Nanobody mutations against a DksA C4-type domain-containing protein

The nanobody covers a glutamate-rich surface of this DksA C4-type domain-containing protein, where loops carrying histidine and aromatic side chains meet a short helical stretch. All structures and binding effects described here are computed, and none is measured.

Target: MGKDRLFQRLNIAERDQGFEYYVDELLEEECLEGGAVIGIAKQIVSKGVPSLSELQLRTFINHGIWEHYYLEECGRCGEEIPWSEMRFALEHGNCSYCQHKIDKDE

Starting nanobody: EVQLVESGGGLVQPGGSLRLSCVGSGRDVNKLIMGWYRQAPGQEPEFLARILGKRSTTYADSVKGRFTISRDLAKSTVYLQMDYLKPEDTAVYYCNARSVRSGFSAWGQGTQVTVSS

The predicted pose of the binder on its target:
């Protein structure tokens, strides 16, 4: 069910600049493996998710980002993690706002 | 299963340098968030540094400018270069691998670093 929610989050008619920047970061950091995944990532960056087939998008979710490069919700407040916060949230388990409150209350 | 083996600890004089290594093995080890922690006797563990991907690094303020985390993805190895060592750096140093999604966390057995005259 979580992969289906991610598919629904990404399978929209408009390009998502935040997601495209996140995918570009993953490419630059060499986080992605496999020719198909890397090829799809480059297409996302250059043309956006709407340019992908359903199979390409599911391949990218299943083999690209699901296991290690996606966190759906902040561990503290439960809000959906925006793509601009994804690297931070993967490191901390929380969005930047919640993590800042945790760090100050210590 | 992910396994981590630290090495490179030892005895060094104040002002000296050491380079710690952490060799990882197991599925997806190169995709994990890798970090270094230390624990002195009677103290809580202290975060030092972490790396995601090839170059995305974060450091604790206490070691910023003196310690450098890096990684060699081809060797599945993470390094901690420690410069200008002080007696208060004396501790057991641990390598950690984790993924937030799965709650997965793996630790090495630790390597002793002793900074003393």
């Amino acid at each position: 069910m979580g992969k289906d929610r991610l598919f629904q989050r990404l399978n929209i008619a408009e390009r998502d600049q935040g997601f495209e920047y996140y995918v570009d970061e993953l490419l630059e950091e060499e986080c992605l493996e496999g020719g198909a995944v890397i090829g799809i990532a480059k297409q996302i960056v250059s043309k956006g998710v709407p340019s992908l087939s359903e199979l390409q998008l599911r391949t990218f979710i299943n083999h690209g980002i699901w296991e290690h490069y996606y966190l759906e919700e902040c561990g503290r407040c439960g809000e959906e993690i925006p793509w601009s916060e994804m690297r931070f949230a993967l490191e901390h388990g929380n969005c930047s706002y919640c993590q800042h409150k945790i760090d100050k209350d210590e | 299963e992910v396994q981590l083996v630290e090495s490179g600890g030892g005895l060094v004089q104040p002002g000296g340098s050491l380079r710690l290594s952490c060799v990882g093995s197991g599925r997806d080890v190169n995709k994990l968030i890798m970090g270094w922690y230390r624990q002195a006797p009677g103290q809580e563990p202290e975060f030092l540094a972490r790396i995601l991907g090839k170059r995305s690094t974060t450091y604790a303020d206490s070691v910023k400018g003196r310690f450098t985390i890096s990684r060699d993805l081809a060797k599945s190895t993470v390094y901690l270069q420690m410069d200008y060592l002080k007696p208060e750096d004396t501790a057991v140093y641990y390598c950690n691998a984790r993924s937030v999604r799965s709650g997965f966390s793996a630790w090495g057995q630790g390597t002793q670093v002793t900074v003393s005259s």

Numbering is sequential along each chain. At the start, CDR1 lies against the target's His68 and Glu33, CDR2 reaches Glu29, Glu30, Arg87 and Glu91, and CDR3 spans from Trp66 to Leu90 and Glu91. All mutations are in the nanobody, and each variant is compared with the baseline, the best design so far.

K31L/L52E, in CDR1 and CDR2, comes out behind in the prediction. In the baseline, Lys31 rests on the target's Glu33 and His68, while Leu52 only grazes its Glu29, Tyr69 and Arg87. The variant has no reliable placement. Removing a positive charge and adding a negative one probably suits this acidic surface poorly, but the two effects cannot be separated.

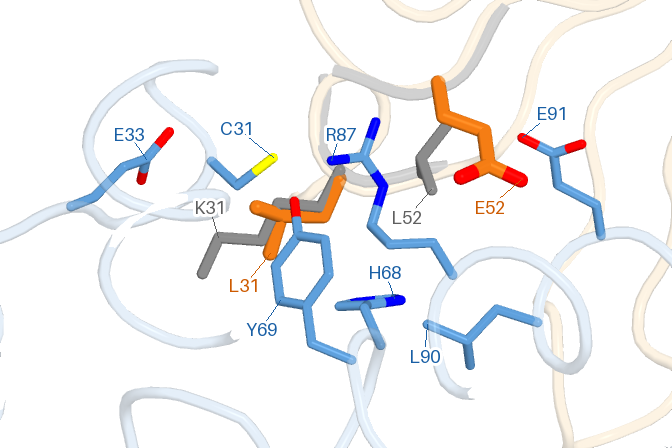
K31L/L52E laid onto the earlier pose near target Glu33, His68, Tyr69 and Arg87, with old side chains gray, new ones orange and target residues blue. Dashes in these pictures mark polar contacts in a single prediction; the text follows the consensus of the predictions, so the two can differ.

K31T alone falls behind in the prediction, again without a dependable pose. Threonine, like leucine, is shorter than lysine and uncharged, which suggests that reach or positive charge matters beside the target's Glu33 and His68.

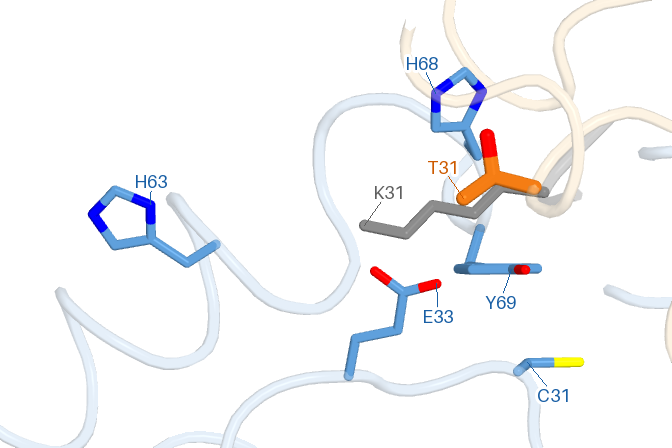
K31T laid onto the earlier pose, with target Glu33, His68 and Tyr69.

With R98Y in CDR3, the prediction puts the variant far ahead, and it becomes the baseline. Tyrosine hydrogen bonds to the backbone of the target's Glu91, just as arginine did. Nearby, the nanobody's Ile33 now packs on Glu91 and its Ser56 on Arg87, although its Arg101 loses packing with Glu67 and its Asp28 approaches that residue's like charge. A rigid ring may seat this part of the interface better than a flexible arginine.

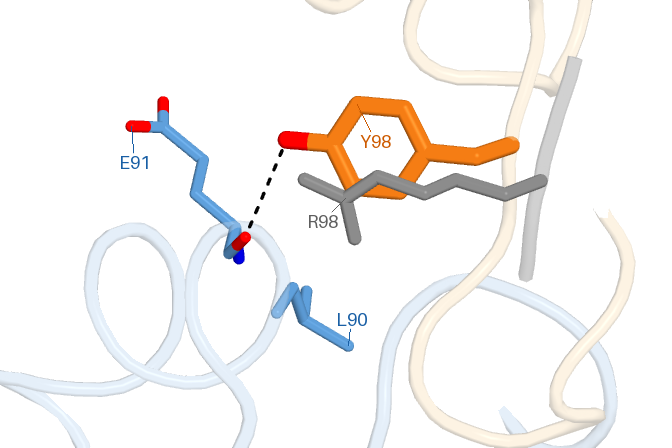
R98Y beside target Leu90 and Glu91.

R50K/V100T, in CDR2 and CDR3, comes out far behind. Arg50 had a salt bridge with the target's Glu91 and a hydrogen bond to His92, and Val100 lay against Leu90, His92 and Gly93. The variant cannot be placed with confidence. Lysine offers fewer hydrogen-bonding options and threonine puts a hydroxyl into a packing contact, so either could contribute.

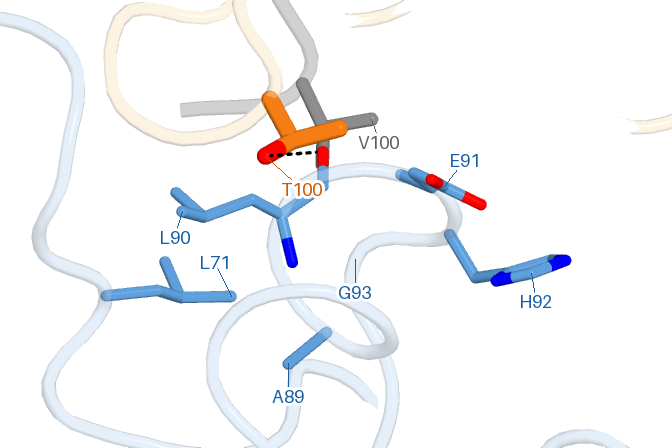
V100T with target Leu90, His92 and Gly93.

The CDR2 pair R50Y/L52I lands far behind in the prediction, with no trustworthy pose. Tyrosine cannot reproduce Arg50's salt bridge to the target's Glu91, while isoleucine branches closer to the backbone than Leu52, which packed on the target's Arg87. The lost charge is a plausible cause, though it is not isolated here.

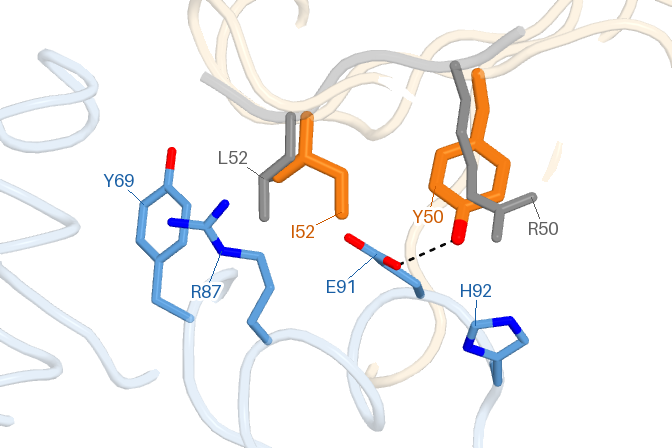
R50Y/L52I near target Tyr69, Arg87, Glu91 and His92.

G53N/K54P, also in CDR2, comes out far behind and has no settled position on the target. Gly53 sat lightly against the target's Glu29 and Cys31. Lys54 made a backbone-to-backbone hydrogen bond with Glu29 and a salt bridge with Glu30. Proline lacks both the charge and the backbone NH, and asparagine adds bulk, so both may disturb the loop.

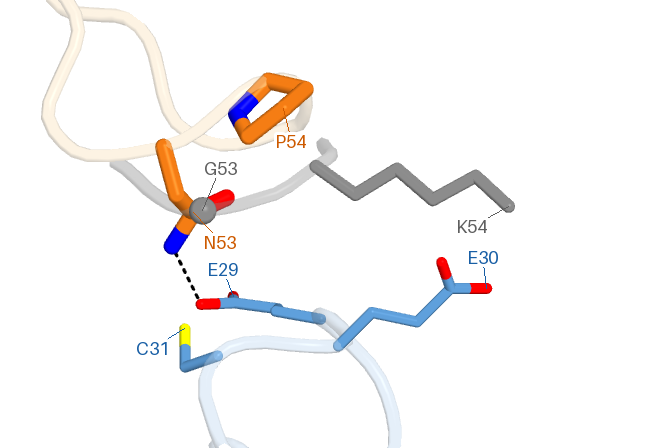
G53N/K54P beside target Glu29, Glu30 and Cys31.

For I33T in CDR1, the prediction is far behind the baseline. Ile33 packed on the target's Glu91, and with threonine no convincing pose emerges. The smaller, more polar side chain presumably fails to supply the nonpolar surface needed there.

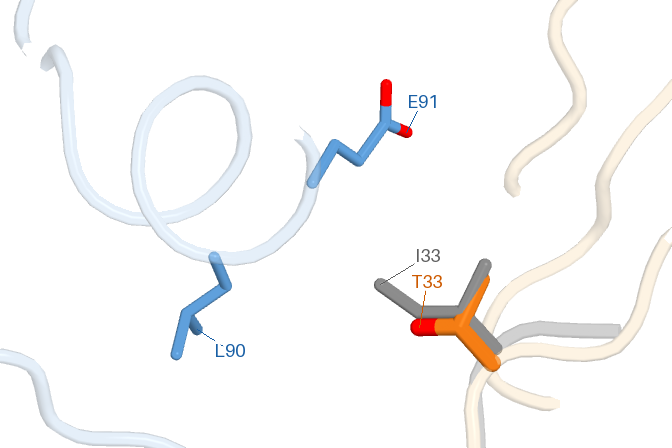
I33T beside target Leu90 and Glu91.

Y98F/S99N in CDR3 comes out ahead in the prediction, and both mutations are carried forward. Phenylalanine gives up tyrosine's hydrogen bond and packs on the target's Glu91 instead. Ser99 had no lasting contact, whereas Asn99 hydrogen bonds to the target's His68 and the backbone of Glu67. The nanobody's Ile33 also gains packing on Leu90. The new polar contacts are an attractive explanation, but the gain belongs to the pair.

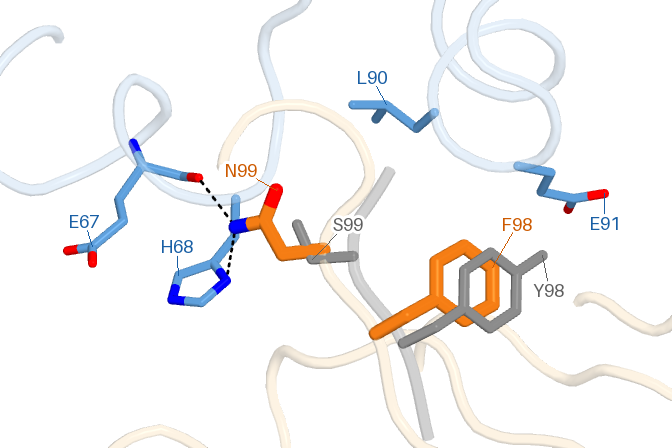
Y98F/S99N with target Glu67, His68, Leu90 and Glu91.

G53N by itself ends up far behind. Where glycine only brushed the target's Glu29 and Cys31, asparagine packs on both and hydrogen bonds to Glu29. However, the nanobody's Lys54 loses its backbone-to-backbone bond with Glu29 and its packing on Glu30, and its Arg55 loses a backbone bond to Glu29. The added side chain seems to displace the loop, costing more than its own contacts return.

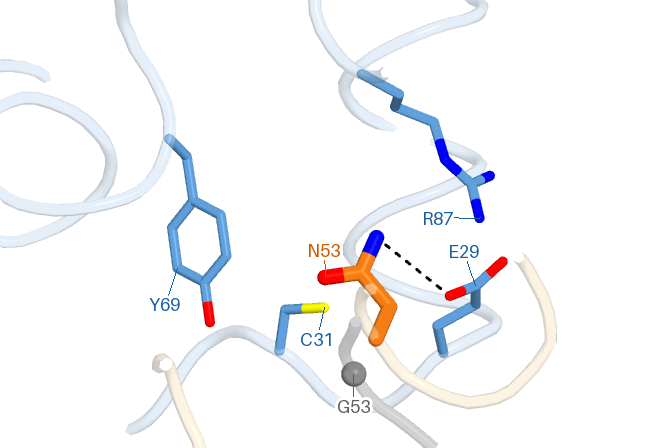
G53N near target Glu29, Cys31, Tyr69 and Arg87.

The prediction places S56G/N99L, in CDR2 and CDR3, behind the baseline. Ser56 hydrogen bonded to the target's Glu29 and Arg87, while glycine makes only a backbone bond to Arg87. Leu99 packs on the target's His68 but cannot make asparagine's hydrogen bonds. In the nanobody, Asp28 loses its bond to His68 and Lys54 loses some hold on Glu29. New contacts from Leu52 to the target's Tyr69 and from Thr57 to Arg87 apparently do not compensate.

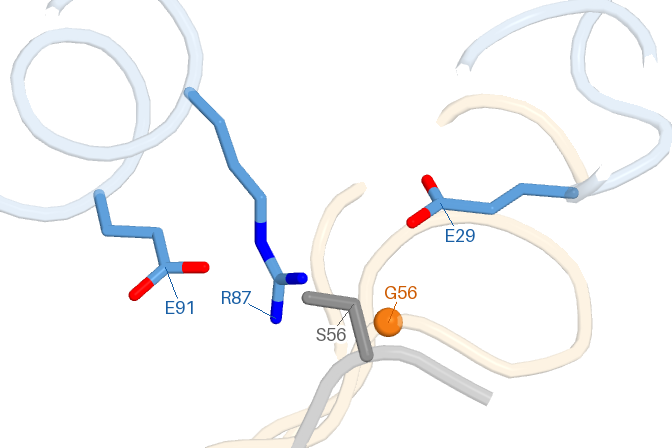
S56G with target Glu29, Arg87 and Glu91.

S102T in CDR3 comes out about level, so the baseline keeps serine. Serine had no consistent contact, and threonine just skims the target's Glu67. The neighboring Arg101 gains packing and a hydrogen bond there, with no clear predicted benefit.

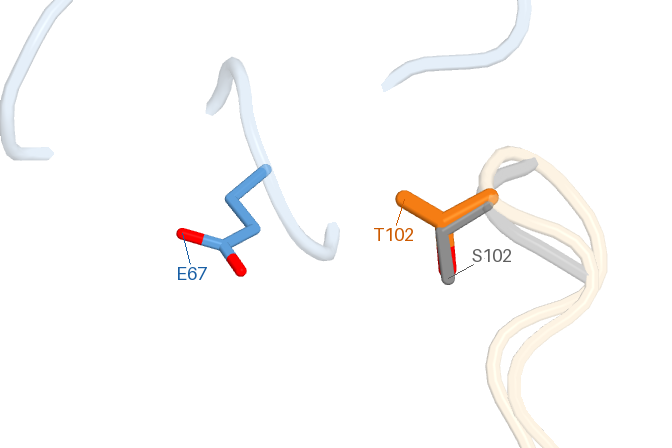
S102T near target Glu67.

S105N, later in CDR3, moves ahead in the prediction and joins the baseline. Neither serine nor asparagine holds a steady contact with the target, so the contacts do not explain the gain.

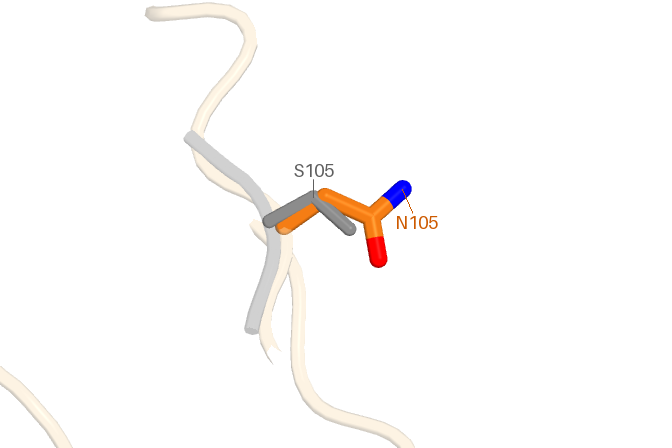
S105N, with no target residue close enough to be drawn.

S56R/N99L comes out far behind in the prediction. Arg56 loses serine's hydrogen bonds to the target's Glu29 and Arg87 and presses against Arg87, bringing positive charges together. Leu99 again trades hydrogen bonds for packing on His68. The nanobody's Asp28 loses its His68 bond, as in the earlier Leu99 variant, and Phe98 comes off Glu91. Repulsion may explain why this pair fares worse than S56G/N99L, although their baselines differ.

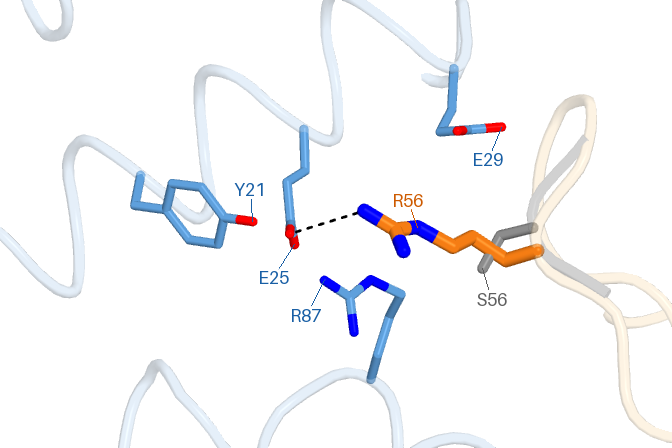
S56R among target Tyr21, Glu25, Glu29 and Arg87.

I33Q in CDR1 trails far behind in the prediction. Isoleucine packed on the target's Leu90 and Glu91. Glutamine stays against Glu91 and swaps the Leu90 packing for a hydrogen bond to that residue's backbone, while the nanobody's Phe98 loses its Glu91 packing. Together with I33T, this points to a need for nonpolar bulk that a hydrogen bond does not replace.

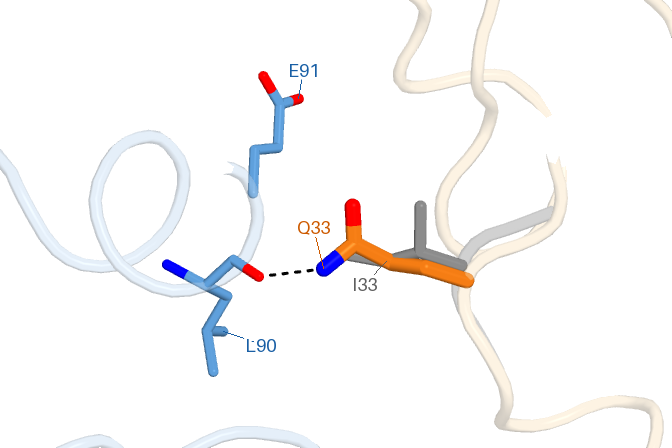
I33Q beside target Leu90 and Glu91.

R55H/R101K, in CDR2 and CDR3, comes out ahead and becomes the baseline. His55 keeps the backbone hydrogen bond to the target's Glu29. Lys101, like arginine, bonds to the backbone of Trp66 and Tyr70 and packs on Trp66 and Leu71. The gains lie elsewhere: the backbone of the nanobody's Lys31 bonds to Tyr69, and its Leu52 packs on Cys31. The loops may settle more snugly, but neither mutation can be credited alone.

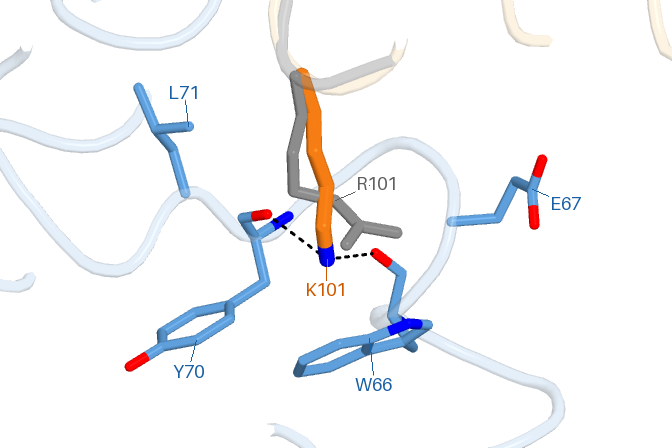
R101K with target Trp66, Glu67, Tyr70 and Leu71.

On its own, R50K in CDR2 comes out behind in the prediction. Lysine keeps the salt bridge and packing with the target's Glu91, but the nanobody's Thr58 no longer packs on that residue. Charge alone seems insufficient, and arginine's broad, flat end may better organize the side chains around Glu91.

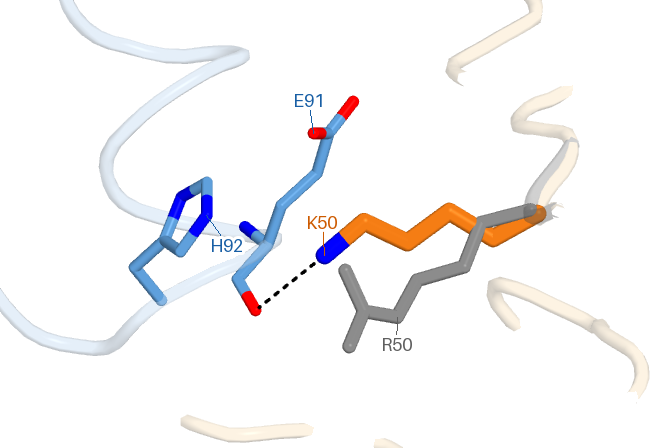
R50K with target Glu91 and His92.

The prediction for F98Q in CDR3 is behind the baseline. Glutamine hardly reaches the target's Glu91, on which phenylalanine packed. The nanobody's Leu52 also loses its packing on Cys31, and its Val100 on Gly93. Since tyrosine also outdoes arginine here, the position appears to favor a ring over a flexible polar chain.

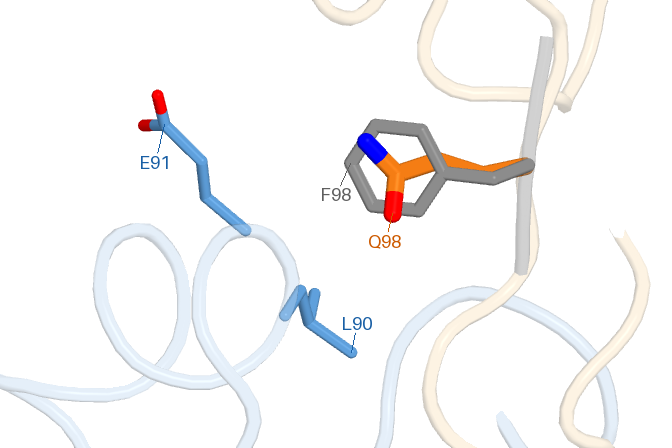
F98Q beside target Leu90 and Glu91.

The best design overall carries R55H/R98F/S99N/R101K/S105N. It comes out far ahead of the start in the prediction, with a confidently modelled interface.

Final nanobody: EVQLVESGGGLVQPGGSLRLSCVGSGRDVNKLIMGWYRQAPGQEPEFLARILGKHSTTYADSVKGRFTISRDLAKSTVYLQMDYLKPEDTAVYYCNAFNVKSGFNAWGQGTQVTVSS

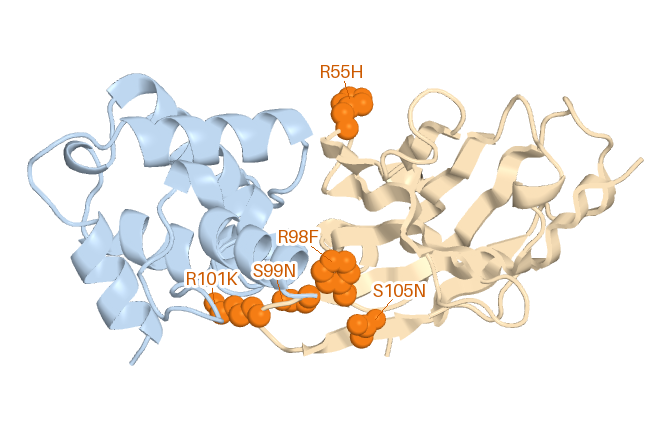
The final complex, with the target pale blue, the nanobody pale orange and side chains that differ from the start as orange spheres.

The predictions favor a binder that surrounds the target's Leu90 and Glu91 with nonpolar and charged side chains together: isoleucine at 33, an aromatic ring at 98 and arginine at 50, with Thr58 and Val100 alongside. At the target's Glu29 and Glu30, they favor a close-fitting CDR2 backbone, with glycine at 53, lysine at 54 and a small hydrogen-bonding serine at 56 facing Arg87. Around the target's Trp66 to Leu71, the favored design uses Asp28, Lys31, Asn99 and Lys101 for hydrogen bonds and packing, though of these only Lys31 is tested alone.

The predictions disfavor polar replacements at 33, a flexible polar chain at 98, short neutral residues at 31, lysine in place of Arg50 and added bulk at 53. On evidence from paired mutations, they also argue against proline at 54, positive charge beside the target's Arg87, and leucine in place of the hydrogen-bonding Asn99.